The target is a BLUF domain-containing protein from Curtobacterium.

Target sequence: MLSLIYSSVATRSLDDDDLAGLLAQSRRANAENDITGVLLFRNGYFLQLLEGPDQAVRAKMATIKHDDRHTKVTVLTEELIEERQFPEWTMGYPAEDTDVEQAPGYRTTFDDLDAADGTQISSLPALRELIRWFRPSPR

Starting antibody Fv, numbered sequentially along each chain: VH: EVQLVESGGGLVQPGGSLRLSCAASGFTSKSLNIHWVRQAPGKGLEWVAYIYSGKGWKYYADSVKGRFTISADTSKNTAYLQMNSLRAEDTAVYYCARPRGRFYGGPSPFDYWGQGTLVTVSS VL: DIQMTQSPSSLSASVGDRVTITCRASQSIAPSLAWYQQKPGKAPKLLIYSASTLQSGVPSRFSGSRSGTDFTLTISSLQPEDFATYYCQQTLLFPLTFGQGTKVEIK

In silico complex, binder last:
Amino acid sequence: MLSLIYSSVATRSLDDDDLAGLLAQSRRANAENDITGVLLFRNGYFLQLLEGPDQAVRAKMATIKHDDRHTKVTVLTEELIEERQFPEWTMGYPAEDTDVEQAPGYRTTFDDLDAADGTQISSLPALRELIRWFRPSPR
Amino acid sequence: EVQLVESGGGLVQPGGSLRLSCAASGFTSKSLNIHWVRQAPGKGLEWVAYIYSGKGWKYYADSVKGRFTISADTSKNTAYLQMNSLRAEDTAVYYCARPRGRFYGGPSPFDYWGQGTLVTVSS
Amino acid sequence: DIQMTQSPSSLSASVGDRVTITCRASQSIAPSLAWYQQKPGKAPKLLIYSASTLQSGVPSRFSGSRSGTDFTLTISSLQPEDFATYYCQQTLLFPLTFGQGTKVEIK
């Protein structure tokens, strides 16, 4: 299956109702297409991981690129995987509290996005640390 | 170490009001993430309401919308369910529950439950 | 709203039997399905989340599976302590909804 991380720049600020609506729409659509993932929205940037069947993820990306809520959609990573990183989440969204801002790789990733106007990162390891932080601990 | 304790149940007449409390302890998050689930005697589970205090997101089942209000006092690690205009069909054990994982504000299964508090609505 | 249709409503089985409980969602919800066990007078206990992932501390005789909108809880060899009522719950969208429950009685 395909795992893909992209960034984008929001065209408008999102209030809490807008964000809740976006998440509900995403969760329903992703359940229909066997897609799981995580969404971050911070400082006007979207950062999203999508994982699922190759054709489903690519079709989702085509839809995402035409969505007018953001611009500068940029694929940061694209990998074939054997096992989902977020098998329980059709779209996970971390709390806005200080926990996520203290996650490993967060500052490096979002500083890079801010410096490049949302179009690139300089540290793939920092991005991977940030994504790994959202996984449940093994038991 | 993680605990949820409900209180405030009792006997009330139809049209009356009660406030339930859910005291949470042993959680590291500063935001409260509390669901209320009820179970009428001899019946199944019914989700009632949810609060995520970090963004003030609140969700209600249609059966209670307009009559019940969920709230939180994060300084006391306590969520509240204010129940107004109570009806006989609101008679149930009321559980509070916490969603699993690091993703708050959305739907998730519950890995911690309180032991419940009984609400009886009878004339 | 997403409706969860659970069957059977009750069953009787002997210790050692394989028991199967099913839940059907009114729309696609994968993987957002949980299973709970509830014993009389107790709060529910999470058994399985994400349709098939065992919660920590749950015996390996419990398993979950999915085919489309149909979800199955299986107990491979029923034990005396498995006498309980079992509920499925969709965790995709609010309002969260449960199946009506399956009471498992030991012969």

Nothing here has been measured: all structures and outcomes are computed predictions.

The first change is H:F103D in CDR-H3 (H: and L: mark the antibody's heavy and light chains; target residues have no prefix). The phenylalanine lies against V38, F86, W89, G92, Y93, P94 and F134. Replacing it is predicted to stabilize the complex, and this variant becomes the reference. The aspartate covers less of that patch but forms a salt bridge with R27 and a hydrogen bond to the Y93 backbone, which may repay the lost hydrophobic contact.

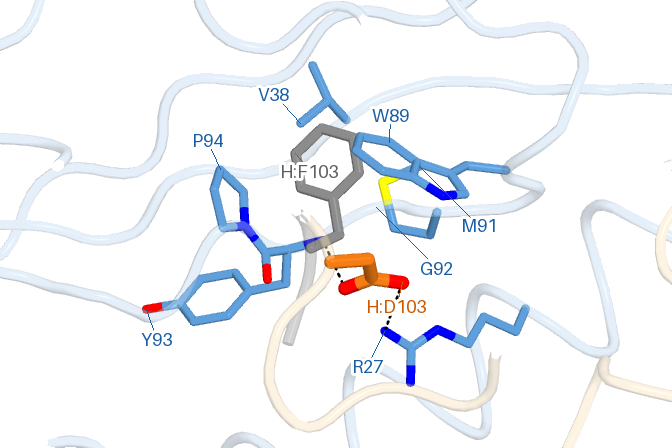
H:F103D near R27, W89 and Y93, with the old side chain in gray, the new one in orange and target residues in blue. The close-ups each come from a single predicted structure, whose polar contacts are dashed; the text goes by what most predictions agree on, which may be fewer bonds.

Next is L:P31F in CDR-L1, where the proline rests against E88. Predicted affinity is lower, so the reference stands. The phenylalanine only grazes D34, suggesting that in this background it gives up a contact without finding a useful replacement.

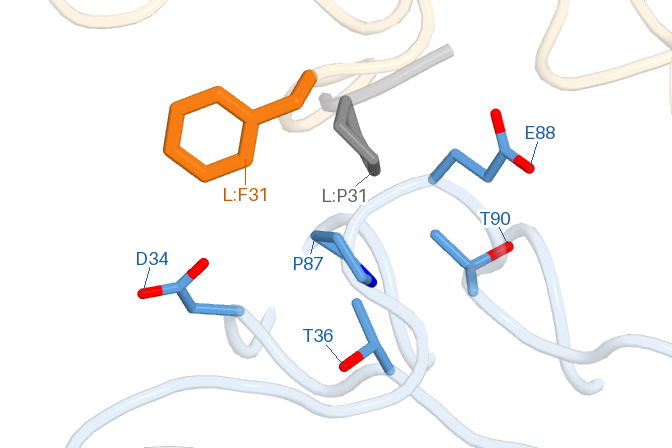
L:P31F with target residues D34, P87 and E88.

The following variant combines H:D103F, L:P31F and L:L92N. In the reference, H:D103 pairs with R27, L:P31 touches E88, and L:L92 in CDR-L3 contacts R27, A31 and T90. The calculation favors the combination, and all three changes carry forward. H:F103 returns to its hydrophobic patch, L:F31 now reaches R84, and L:N92 hydrogen-bonds to T90 and the R27 backbone. Those bonds are a tempting explanation, since each phenylalanine fared worse in its earlier comparison. However, L:L92N is never tested alone, and the changes may depend on one another.

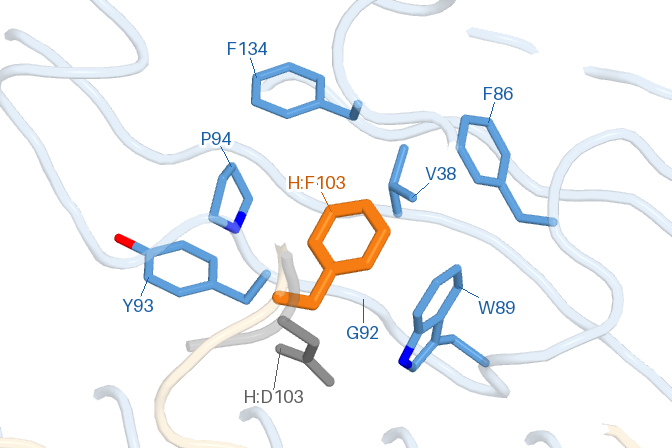
H:D103F among V38, F86, W89, Y93, P94 and F134.

L:T53S shortens a CDR-L2 residue that has no consistent contact with the target. It is predicted to be neutral, and the reference keeps threonine. Serine makes no lasting contact either, so the missing methyl group probably matters little.

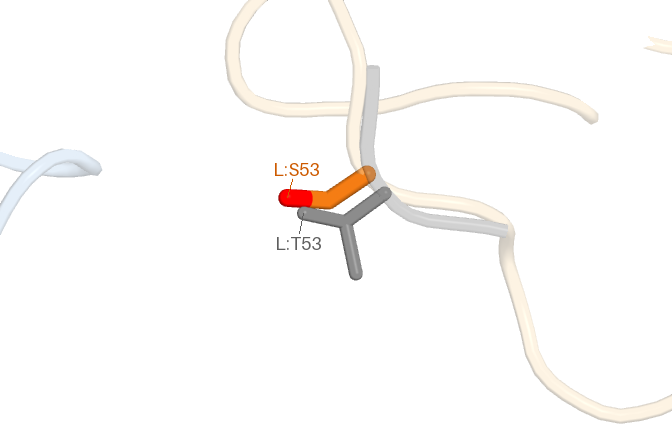
L:T53S, with no target residue near enough to show.

Three heavy-chain changes come together: H:K30L in CDR-H1, plus H:Y52H and H:W57L in CDR-H2. H:K30 brushes E96, H:Y52 hydrogen-bonds to A95 and E96, and H:W57 spans D16, L19, A20 and L23. This set is predicted to destabilize the complex strongly and is dropped. H:L30 only skims T98, histidine keeps just the bond to the A95 backbone, and H:L57 reaches only D16. The salt bridge from H:K55 to D16 also disappears. Shrinking both aromatics plausibly costs too much contact, though the blame cannot be divided among the changes.

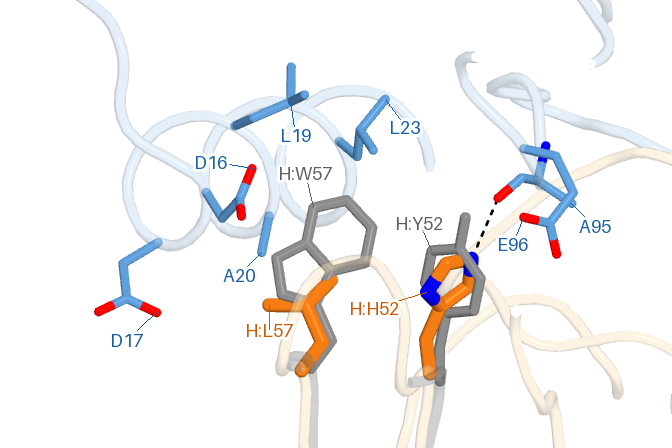
H:W57L and H:Y52H with D16, L19, A20, L23, A95 and E96.

H:R100L replaces a CDR-H3 arginine that forms a salt bridge with E88. Predicted affinity is higher, making this the new reference. Leucine settles against P136, while H:P109 gains contact with E88 and the H:P107 backbone hydrogen-bonds to W89. A salt bridge pays a desolvation cost, and here nonpolar contact and a better-seated loop seem to be worth more.

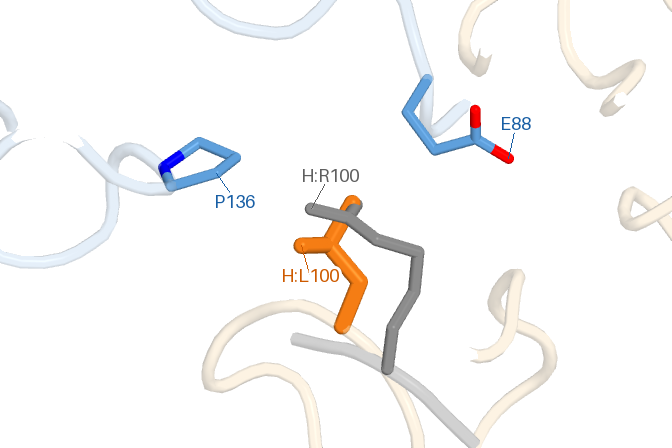
H:R100L beside E88 and P136.

Another variant makes H:K55G in CDR-H2 along with H:L100P and L:F31Y. The lysine bridges to D16 and E96, the leucine touches P136, and the phenylalanine lies against R84 and P87. The calculation strongly disfavors the trio, so none is kept. Glycine cannot form the salt bridges, proline contacts R139 instead of P136, and tyrosine makes only glancing contacts. The bond from H:P107 to W89 is lost too. Both missing charge pairs and an altered CDR-H3 could contribute.

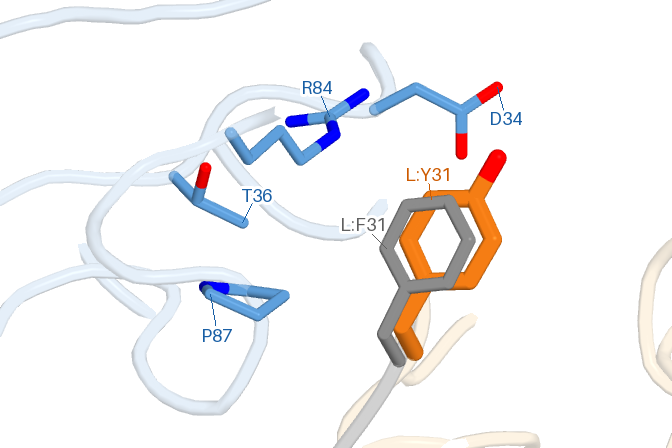
L:F31Y with D34, T36, R84 and P87.

In CDR-L1, L:A30Y changes an alanine that sits against the target's A31. It is predicted to be highly deleterious, and alanine stays. The antibody can no longer be placed reliably on the target, so there are no new contacts to interpret. Tyrosine may simply be too large for so close an approach.

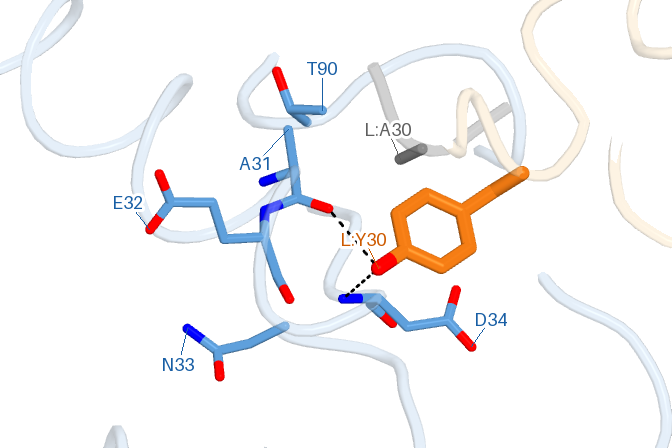
L:A30Y with target residues A31, E32, N33 and D34.

H:G106A, L:I29V and L:N92D are tried as a group. H:G106 in CDR-H3 lightly touches R27, L:I29 in CDR-L1 brushes A31, and L:N92 hydrogen-bonds to R27 and T90. Predicted affinity is much lower, leaving the reference unchanged. The binding geometry is too uncertain for contacts to explain why. Swapping an amide donor for a charge could hurt, as could restricting a loop glycine, but no single change is isolated.

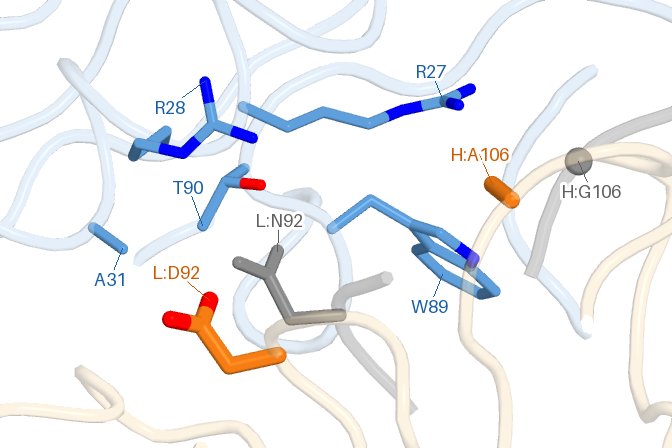
L:N92D and H:G106A with R27, A31, W89 and T90.

H:G101L adds a side chain to a CDR-H3 glycine in marginal contact with W89. The change is strongly disfavored by the calculation and is discarded. Leucine does reach W89 and P136, but H:P107 loses its bond to W89 and H:P109 leaves E88. The glycine probably permits a loop shape that matters more than the added contact.

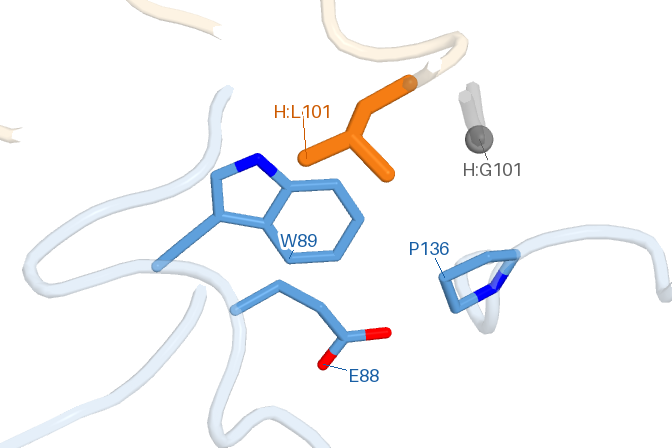
H:G101L near E88, W89 and P136.

Further along that loop, H:S108Y replaces a serine that also just reaches W89. This is predicted to destabilize the complex greatly, so serine is retained. Tyrosine lies against W89, but the antibody shifts, separating H:L100 from P136 and breaking the bond from H:Y52 to the E96 backbone. The ring apparently fits only at the expense of contacts elsewhere.

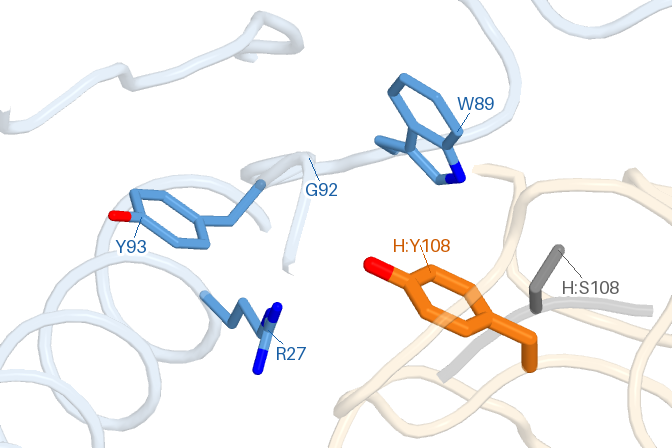
H:S108Y with R27, W89, G92 and Y93.

H:R102N alters a CDR-H3 arginine that lies along W133 and F134 and hydrogen-bonds to the W133 backbone. The variant has far lower predicted affinity than the reference and is set aside. Asparagine manages only a faint contact with A95, and H:L100 loses P136. It is likely too short to reproduce arginine's combination of aromatic contact and hydrogen bonding.

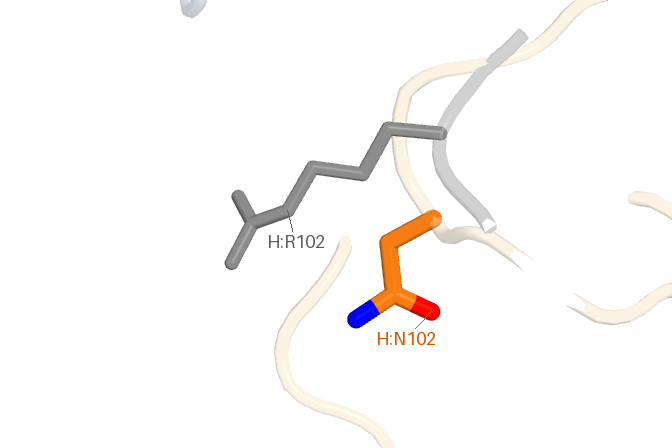
H:R102N, with the old binder overlaid on the new pose and no target residue close enough to draw.

H:K55R and H:F103Y are then combined with L:S50N in CDR-L2. H:K55 pairs with D16 and E96, H:F103 occupies the hydrophobic patch, and L:S50 touches P87 and hydrogen-bonds to E88. Together they are predicted to be severely deleterious, and the reference holds. In a shifted pose, arginine pairs with D16 and D97, tyrosine retains only W89 and F134, and asparagine touches E88 without hydrogen-bonding. A poorly accommodated tyrosine hydroxyl or the broken E88 network could each be responsible.

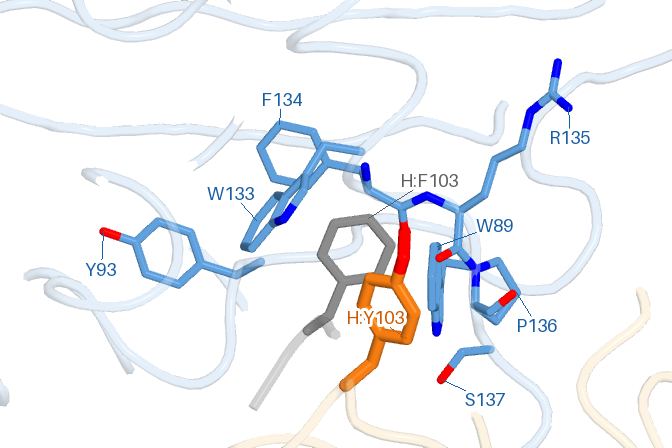
H:F103Y with W89, Y93, W133, F134 and P136.

L:N92R replaces the asparagine bonded to T90 and the R27 backbone. The calculation disfavors it heavily, and it is not adopted. No dependable pose emerges, so any explanation is tentative, but a long, positive side chain may be both crowded and repelled beside R27.

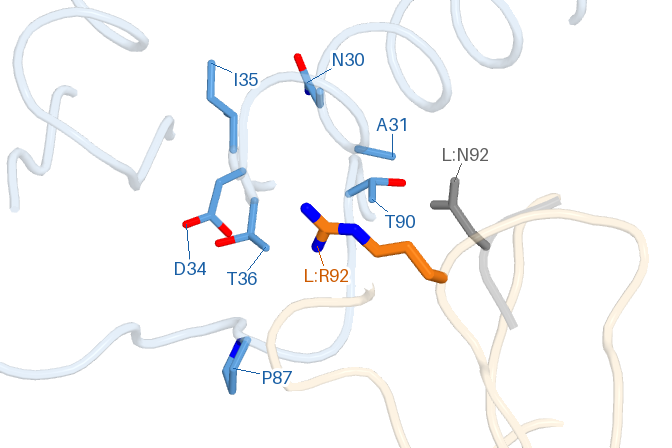
L:N92R with target residues N30, A31, D34 and T90.

The best design overall carries H:R100L, L:P31F and L:L92N, with H:F103 restored. Its predicted affinity is much higher than the starting design's, and its interface is modelled with confidence.

Final sequence: VH: EVQLVESGGGLVQPGGSLRLSCAASGFTSKSLNIHWVRQAPGKGLEWVAYIYSGKGWKYYADSVKGRFTISADTSKNTAYLQMNSLRAEDTAVYYCARPLGRFYGGPSPFDYWGQGTLVTVSS VL: DIQMTQSPSSLSASVGDRVTITCRASQSIAFSLAWYQQKPGKAPKLLIYSASTLQSGVPSRFSGSRSGTDFTLTISSLQPEDFATYYCQQTNLFPLTFGQGTKVEIK

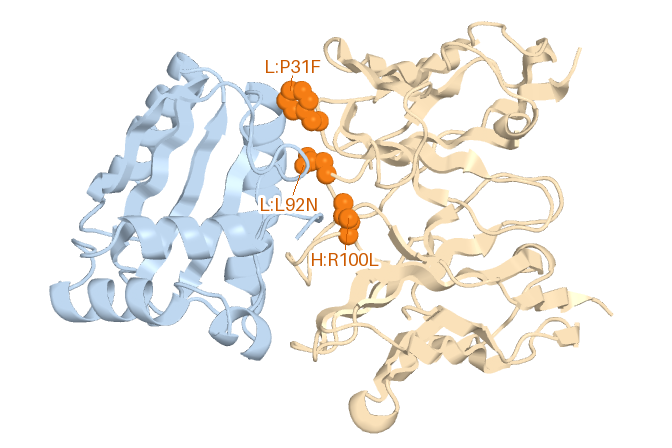
The whole final complex, with the target in pale blue, the binder in pale orange and side chains that differ from the start as orange spheres.

Against this target, the predictions favor a CDR-H3 with leucine at H:100 against P136, a long arginine at H:102 along W133 and F134, and phenylalanine at H:103 in the patch around W89. Aspartate at H:103, paired with R27, is an alternative that is preferred in the starting background. In CDR-H2, they favor keeping the aromatics H:Y52 and H:W57 together with a positive H:K55 near D16 and E96, although that evidence comes from grouped changes.

On the light chain, the favored arrangement has a neutral amide at L:92 bonding to R27 and T90, and small hydroxyl residues at L:32, L:50 and L:91 hydrogen-bonding to E88. L:F31 is supported only in combination with L:N92 and H:F103.

The predictions argue against bulky residues at L:30, H:101 and H:108, a short side chain at H:102, and arginine or possibly any charge at L:92. Extra contact with W89 does not appear to pay when it unsettles the rest of CDR-H3.